Engineer: We have a target and a minibinder of 81 residues, and I'd like to go through the edits one round at a time.

Target, 3-phospho-D-glycerate guanylyltransferase from a Gammaproteobacteria bacterium, possibly one domain of it: MGFWSDFVKVSIVWAIVPYKEPPFGKSRLSNRLTAAQRTTLASTMLEEVVDALSNSTQISGILLVSDSIHLDEFSHRKNVIVLETQTDNLRDAVTQAALFATNQLNCSTSFIVPADLPLISTEDIDCAIKQHEQVTLIPDVRFKGTNGVIATPPNAFEYVFNGQSFNEHQQNARSAGLRPKSLQIESFAHDVDTFDDLMMVVQLRPESRTSVVYRSLSTSDSSLLEHS
Starting binder, the first parent sequence: MDEEAVTAFRVALILVFQREGVYIRPDQAEALGRLVERLLDANGRPNARAVQSVGGLFKDSPEMRRAIERLERLVREEEER

This is the structural model for those sequences.
Amino acid sequence: MGFWSDFVKVSIVWAIVPYKEPPFGKSRLSNRLTAAQRTTLASTMLEEVVDALSNSTQISGILLVSDSIHLDEFSHRKNVIVLETQTDNLRDAVTQAALFATNQLNCSTSFIVPADLPLISTEDIDCAIKQHEQVTLIPDVRFKGTNGVIATPPNAFEYVFNGQSFNEHQQNARSAGLRPKSLQIESFAHDVDTFDDLMMVVQLRPESRTSVVYRSLSTSDSSLLEHS
Amino acid sequence: MDEEAVTAFRVALILVFQREGVYIRPDQAEALGRLVERLLDANGRPNARAVQSVGGLFKDSPEMRRAIERLERLVREEEER
Repeated sequence: MGFWSDFVKVSIVWAIVPYKEPPFGKSRLSNRLTAAQRTTLASTMLEEVVDALSNSTQISGILLVSDSIHLDEFSHRKNVIVLETQTDNLRDAVTQAALFATNQLNCSTSFIVPADLPLISTEDIDCAIKQHEQVTLIPDVRFKGTNGVIATPPNAFEYVFNGQSFNEHQQNARSAGLRPKSLQIESFAHDVDTFDDLMMVVQLRPESRTSVVYRSLSTSDSSLLEHS
Repeated sequence: MDEEAVTAFRVALILVFQREGVYIRPDQAEALGRLVERLLDANGRPNARAVQSVGGLFKDSPEMRRAIERLERLVREEEER
């Protein structure tokens, strides 16, 4: 018991972060960036998400769900469990991870956070958790997709995550007899799917690690422009 | 047995494996549970002999061998306290 308990706080909240390398389904960066550049930026955004979550006093740990390619930088963190997925389906991956958290990690509440939210802050994460009751849904800027799901218990309702899932999540939670709460949070609203999304992040937070990494990639390699 | 203590040991075990590049899949939850039960004594405490005996099951994996050796060192250090 002694030193083993230092690895896990009494598990109340686990973050679930699904990640694919490079991102599929939402990434329109491929026509502007090479595969290596996309991998570097995706890893940088994941690092910012993991760091924001890691600094939270409300989160016991992070369940990083991936096909386990190039995750060595995260596997040495004591608050991060890497869970290897064998499915390409985001809904299934998150559902399986939430079940694992419930059954294996004694998790009572899950916070699903996409890996492409480089602007999220620990303060906003903690604020969302403190306001949570049964189901909390955090939309993207257009109220089409879902950029955060807090659920008590995990899998309390059916997840969708098809890019236009916000209304469906509300309906699925209500059909399960729950009362979903919607929280509009600016730092969660700016997921990065397209090059225009990335440019918005660079404009809003030029000092962010994602912005710094982007600028270093664009100044060091004219092939990024691919104009010939 | 104390559910919190068993959960804490399970997490520690997962972290030891992933440090050597061995990641758990969701469909391995039952096998992970059986491994945890094998490594804990009747009082819910791990011991180095149990860990050593499990090491023979993973002879074909250098990564698993290194993970089990690390776990054995951690258990021995705890027993010496």

Where does the binder sit?

Analyst: Helix 1 of the binder does most of the work. It runs over the target's Phe3, Trp4 and Phe7, then past strand residues Val80 to Leu83. The loop after it reaches Glu84, and helix 2 faces Phe100 and Gln104. All of this is modelled: structures and outcomes come from a prediction model, and nobody has measured binding.

Engineer: The first round combines V11R, Y23E and I24M. Does this variant bind the target less well than the parent sequence?

Analyst: Yes, far less well, by prediction, so the parent sequence stays. In the parent, Val11 on helix 1 rests against the target's Val8 and Ile81. Tyr23, in the loop, hydrogen-bonds to Asp72, and Ile24 touches Leu83 and Phe100. The variant has no reliable predicted placement, so there are no new contacts to read. Putting charged Arg11 on a nonpolar patch is a likely problem, but the three edits can't be separated.

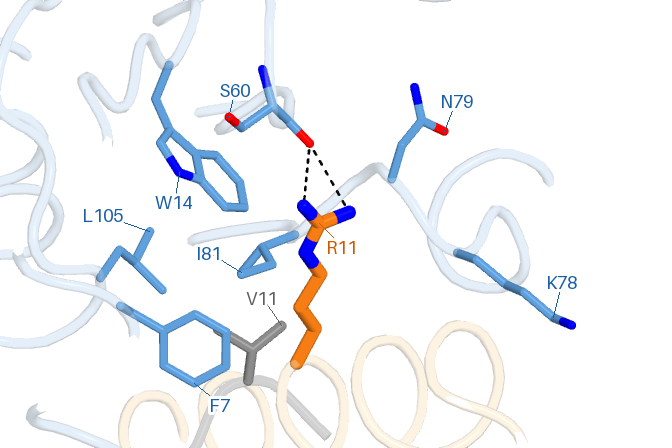
V11R in close-up, with the old side chain in gray, the new one in orange and target residues including Phe7, Trp14, Ile81 and Leu105 in blue. Dashes in these pictures mark polar contacts in a single prediction; only those that persist from model to model count as bonds in the text.

Engineer: Next come E4I, T7W and V11M, all on helix 1. Does predicted binding rise?

Analyst: No, it falls a long way, and the parent sequence stands. Glu4 lies against the target's Val10, Thr7 against Leu105, and Val11 against Val8 and Ile81. Again the model can't place the variant with confidence. Trp7 and Met11 are both bulkier than what they replace, so crowding is a plausible cause, though an unproven one.

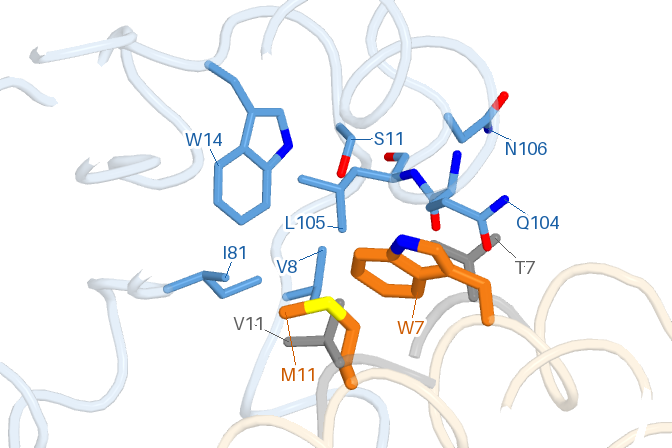
T7W and V11M laid onto the earlier design's pose, near the target's Val8, Ile81, Leu105 and Asn106.

Engineer: This round pairs Y23F with P26L in the loop. Would it hurt the binder's grip?

Analyst: Yes, the model expects weaker binding, and the pair is dropped. Phe23 still touches the target's Ser75 and Val82, but the hydrogen bond to Asp72 is gone, as expected when a hydroxyl is removed. Leu26 reaches more of the target than Pro26 did, adding Thr85, Ala93 and Ala97 to Leu83 and Gln96. That extra contact evidently doesn't make up for the losses.

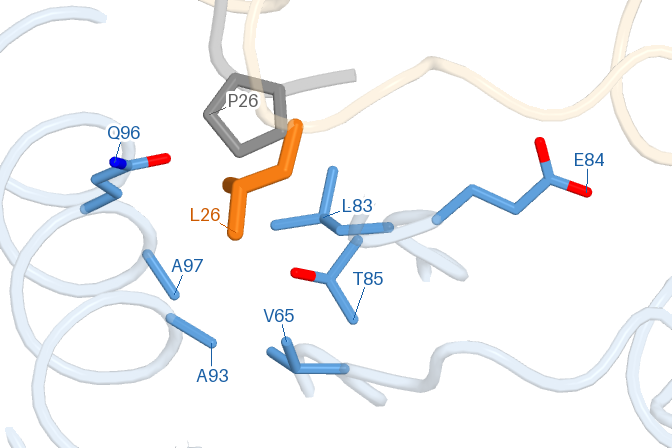
P26L in close-up, with the target's Leu83, Thr85, Ala93, Gln96 and Ala97.

Engineer: Now Y23K, P26A and A29G together. Is binding left unchanged?

Analyst: No, predicted binding goes up, and these three edits become part of the parent sequence. Lys23 gives up the contacts with Asp72, Ser75 and Val82 and sits by the target's Glu84, where opposite charges may help. Ala26 keeps Leu83, and its backbone now hydrogen-bonds with Glu84. Gly29, on helix 2, has little left of Ala29's contact with Phe100 and Gln104. The gain belongs to the set, not to any one edit.

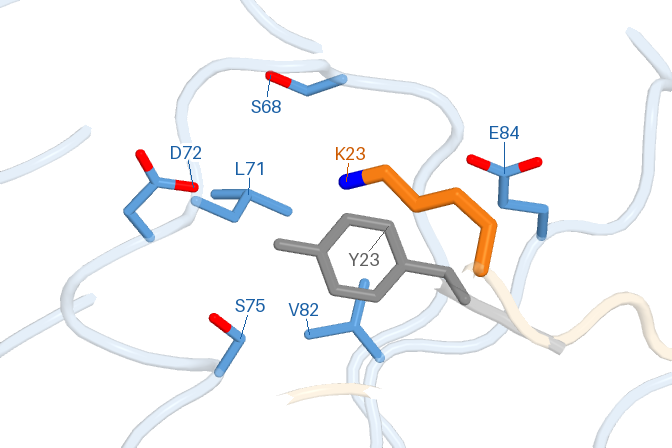
Y23K in close-up, with the target's Asp72, Ser75, Val82 and Glu84.

Engineer: On that new parent, I24F goes in with V75W. Does the variant bind less well?

Analyst: Yes, it is predicted to bind less well, so neither edit is kept. Phe24 holds the backbone hydrogen bonding with the target's Glu84 but loses Ile24's contact with Phe100. On helix 4, Trp75 touches Trp4 just as Val75 did. Thr7 also loses a hydrogen bond to Asn106. The larger ring at 24 may simply fit less well there.

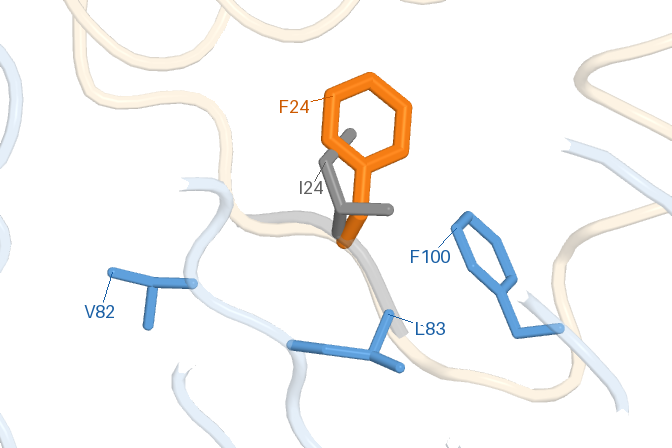
I24F in close-up, with the target's Val82, Leu83 and Phe100.

Engineer: T7H, K23Y and E78F come next, with K23Y restoring the original tyrosine. Does binding rise?

Analyst: No, the prediction is a fall, and the parent sequence is unchanged. His7 touches the target's Val8, Leu105 and Asn106 but lacks Thr7's hydrogen bond to Asn106. Tyr23 regains Asp72, Ser75 and Val82 and leaves Glu84. On helix 4, Phe78 adds Trp4 but loses Glu78's hydrogen bond to the backbone of Phe3. Contact is broader overall, so the lost polar links may be what counts.

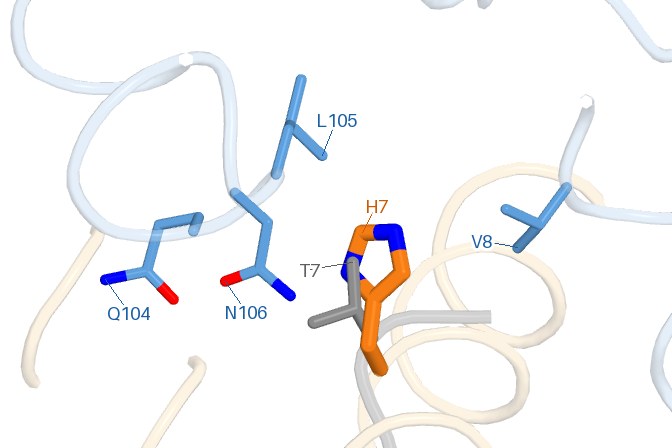
T7H in close-up, with the target's Val8, Gln104, Leu105 and Asn106.

Engineer: A12V on helix 1 is paired with P46V in a loop. Would that weaken the grip?

Analyst: No, binding is expected to hold steady, and the parent sequence is kept. Val12 stays on the target's Trp4 and Phe7 and adds Val8, while Val46 still meets Trp4. Both swaps put one small nonpolar side chain in place of another, which probably explains the small effect.

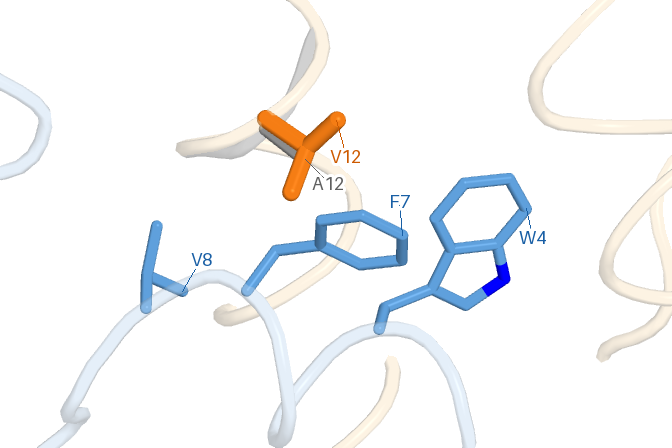
A12V in close-up, with the target's Trp4, Phe7 and Val8.

Engineer: This one is V11I with G33D. Does it leave binding unchanged?

Analyst: No, the model has binding going up, and both edits are carried forward. Val11 touches only Trp14 of the target in this parent; Ile11 meets Phe7, Trp14 and Leu105. On helix 2, Gly33 has almost no contact, while Asp33 hydrogen-bonds to Gln104. One edit adds nonpolar contact and the other a polar link, but their shares can't be told apart.

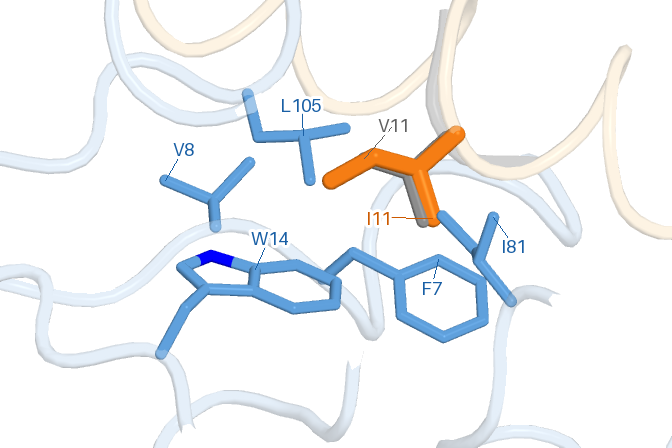
V11I in close-up, with the target's Phe7, Trp14, Ile81 and Leu105.

Engineer: From that parent, R10N and I14Y on helix 1. Does the variant bind less well?

Analyst: Yes, far less well in the prediction, and it is set aside. Arg10 hydrogen-bonds to the backbone of the target's Gln104, and Ile14 sits against Ile81 and Phe100. The variant has no trustworthy placement. Asn10 is shorter and uncharged, and Tyr14 is bulkier and more polar; either could be responsible.

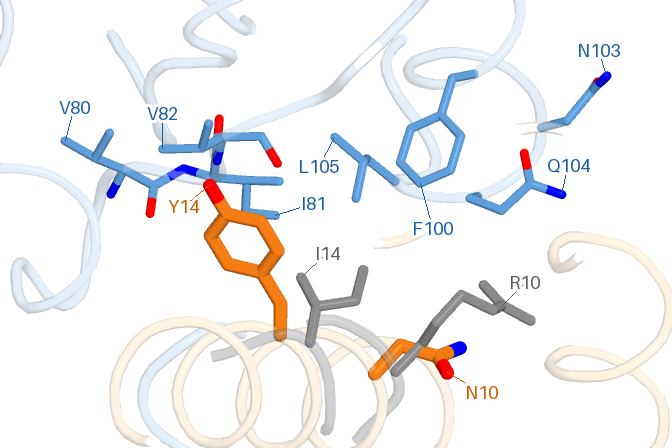
R10N and I14Y laid onto the earlier design's pose, near the target's Ile81, Phe100 and Gln104.

Engineer: I24V, N47D and I68L are next. Does binding rise?

Analyst: No, predicted binding stays flat, and the parent sequence remains. Val24 gives up Leu83 of the target but keeps Phe100 and the backbone hydrogen bonding with Glu84. Positions 47 and 68 have no steady target contact before or after. Val is only slightly smaller than Ile, which fits the small effect.

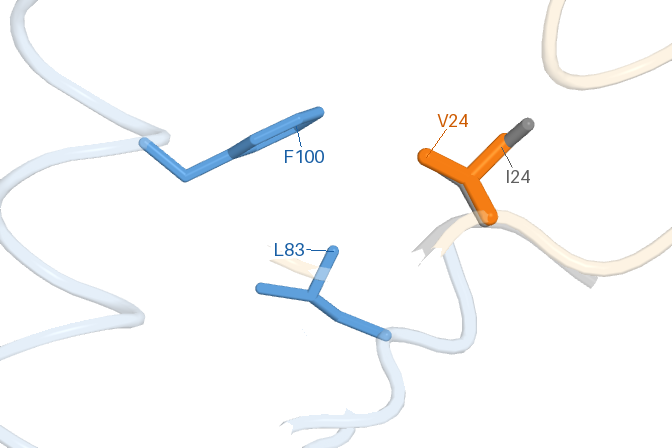
I24V in close-up, with the target's Leu83 and Phe100.

Engineer: I24V returns, this time with Q52H on helix 3. Would it hurt the grip?

Analyst: No, binding should again hold steady, with no change of parent. Val24 behaves as before, losing Leu83 and keeping Phe100 and Glu84. Position 52 doesn't contact the target with either side chain, so little effect is expected from it.

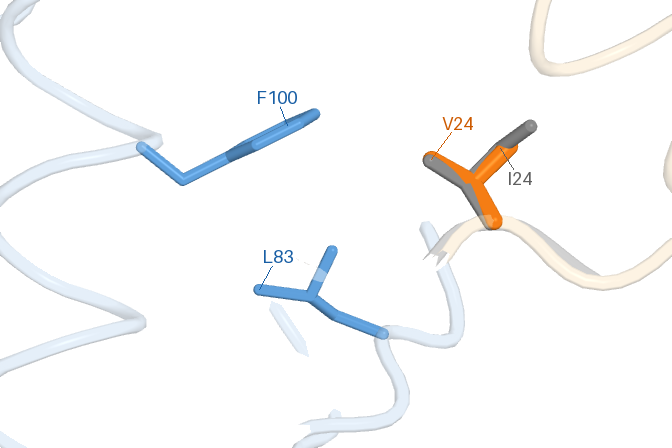
I24V, here made alongside Q52H, with the target's Leu83 and Phe100.

Engineer: And I24V with N43D, a loop edit?

Analyst: Binding is predicted to be unchanged, and the parent sequence stays. Val24 makes the same trade. Residue 43 doesn't touch the target, so its new negative charge has no partner there. Ala8 and Ile11 lose contact with the target's Phe7, apparently at little cost.

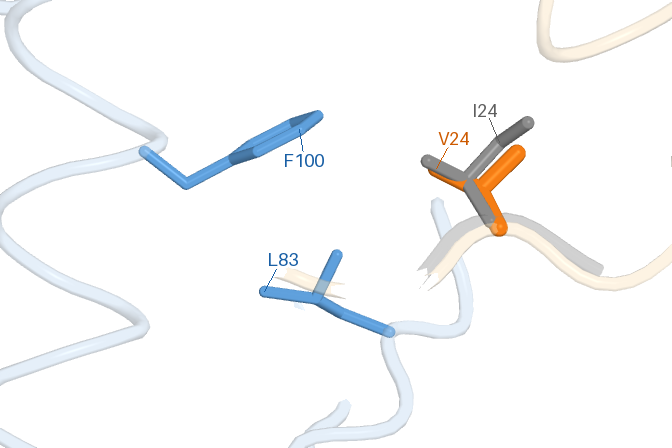
I24V, here made alongside N43D, with the target's Leu83 and Phe100.

Engineer: M1P, R10K and N47D. Does this variant bind less well than the parent?

Analyst: No, just as well, as far as the model can tell, so the parent sequence is retained. Lys10 keeps both the contact with the target's Gln104 and the hydrogen bond to its backbone. Lys shares Arg's positive charge and long reach, which probably explains the tolerance. Positions 1 and 47 stay clear of the target.

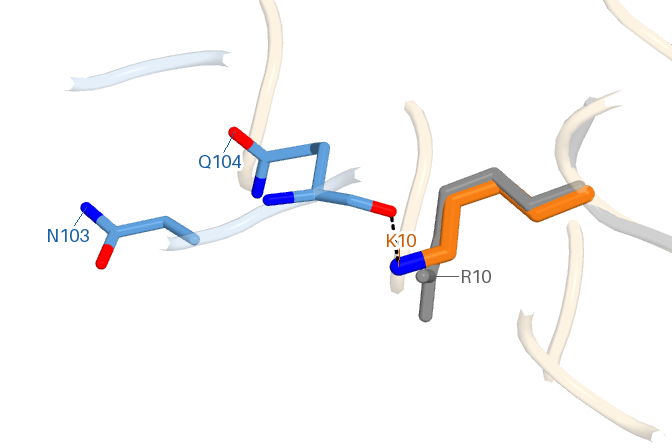
R10K in close-up, with the target's Asn103 and Gln104.

Engineer: I24V with L71M on helix 4. Does binding rise?

Analyst: No, it is expected to stay level, and the parent sequence holds. Val24 again loses only Leu83. Leu71 touches the target's Phe3, and Met71 has no steady contact, so that contact seems to contribute little.

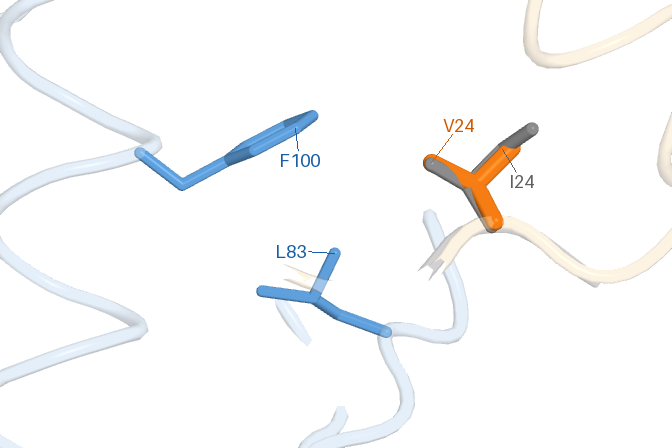
I24V, here made alongside L71M, with the target's Leu83 and Phe100.

Engineer: R10K again, now with Q52H and E80A. Would this weaken binding?

Analyst: No, the prediction is steady, and nothing is carried forward. Lys10 keeps its hydrogen bond to the backbone of the target's Gln104 and adds one to the side chain. Positions 52 and 80 make no steady target contact either way.

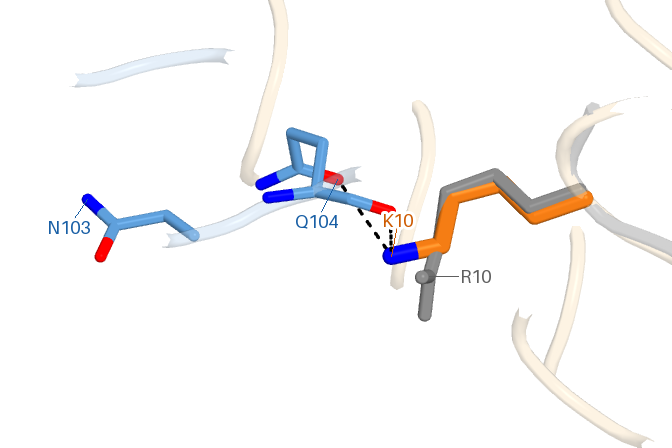
R10K, here made alongside Q52H and E80A, with the target's Asn103 and Gln104.

Engineer: D33I, L71I and L74I. Is binding left unchanged?

Analyst: No, predicted binding goes down, and the parent sequence stays. Ile33 can't replace Asp33's hydrogen bond to the target's Gln104, since its side chain is nonpolar. Ile71 loses Phe3, whereas Ile74 keeps Phe3 and adds Trp4. Lys23 also loses its salt bridge with Glu84. The lost polar links are the likelier cause, but the edits came together.

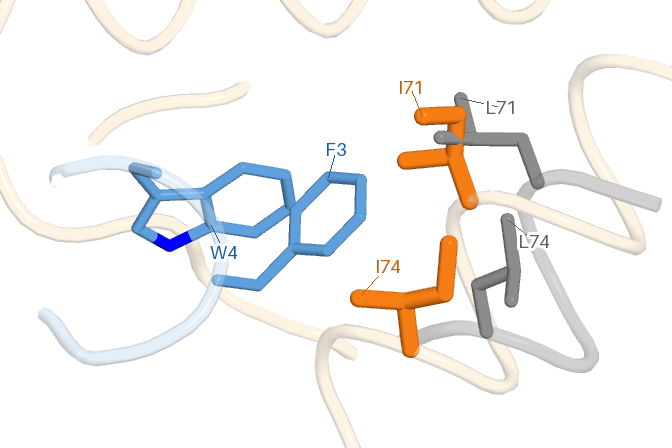
L71I and L74I in close-up, with the target's Phe3 and Trp4.

Engineer: I14M, Q18R and R81M. Does the variant bind less well?

Analyst: Yes, far less well, according to the model, and it is rejected. Met14 keeps the target's Ile81 and Phe100 and even adds Leu105. Gln18 hydrogen-bonds to the backbone of Val80 and Val82; Arg18 bonds instead to that of Leu71, Phe74 and Val80, and leaves Ile81. Position 81 hardly matters to the contacts. They don't explain so large a drop.

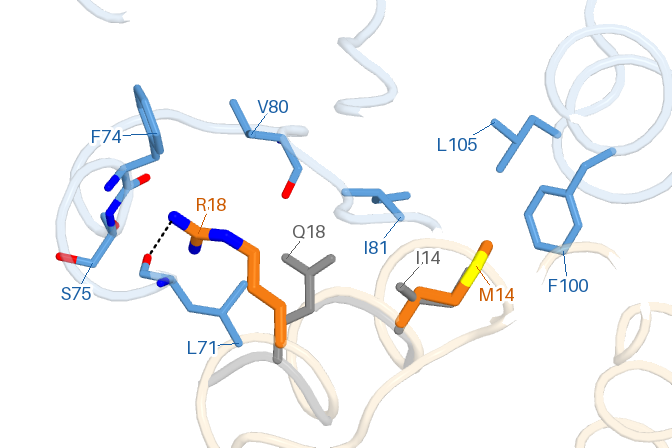
Q18R and I14M in close-up, with the target's Leu71, Phe74, Val80, Ile81 and Phe100.

Engineer: A8F, V16Q and R25E. Does binding rise?

Analyst: No, it is predicted to fall, and the parent sequence is kept. Phe8 still touches the target's Phe7, and residue 16 has little contact either way. Arg25 rests on Gln86, but Glu25 comes close to Glu84, where two negative charges should repel. That is a reasonable suspect, not an isolated cause.

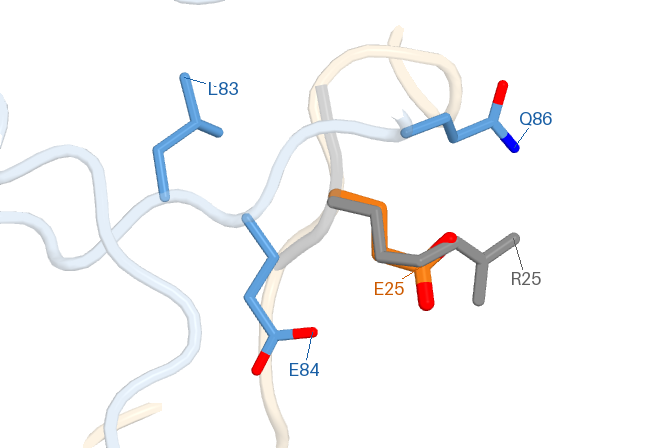
R25E in close-up, with the target's Leu83, Glu84 and Gln86.

Engineer: Which sequence is best at the end?

Analyst: The one carrying Y23K, P26A, A29G, V11I and G33D, predicted to bind better than the starting design.

Best design: MDEEAVTAFRIALILVFQREGVKIRADQGEALDRLVERLLDANGRPNARAVQSVGGLFKDSPEMRRAIERLERLVREEEER

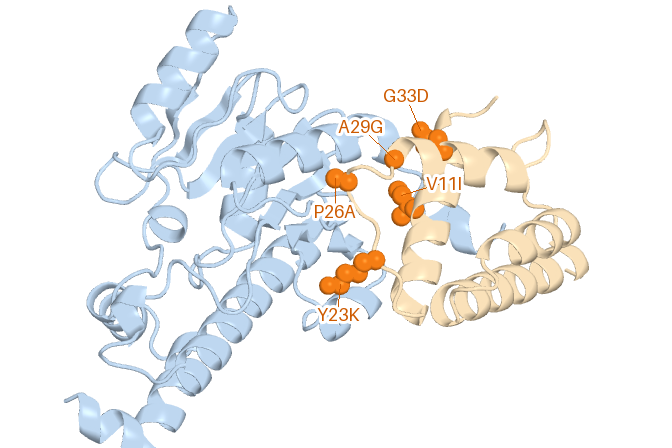
The whole final complex, with the target in pale blue, the binder in pale orange and the side chains that differ from the start as orange spheres.

Engineer: So what does this target want from a binder?

Analyst: The predictions favor a mostly nonpolar helix 1 over the target's Phe3, Trp4, Phe7, Ile81 and Phe100. Ile suits position 11, judging by a gain shared with Asp33, while the sets containing Arg11 or Met11 do badly. Keep Ile14 and Gln18, since sets that change them fall far, though none isolates either residue. Position 10 wants a long, positive side chain: Lys matches Arg beside Gln104, and the pair containing Asn10 fails.

In the loop, Glu84 appears to favor positive charge, so Lys23 and Arg25 are sensible choices and Glu25 is a risk. At 24, Ile or Val serves; Phe and Met appear only in losing sets. Ala26 and Gly29 arrive with Lys23 in a winning set, so their own value is open. On helix 2, a polar Asp33 facing Gln104 looks better than Ile.

Avoid bulk at position 7, where the sets with Trp or His both lose. Don't judge by contact alone either, because several variants that touch more of the target are still predicted to bind less well. Edits away from the interface, such as those at 43, 47 and 52, appear to change little.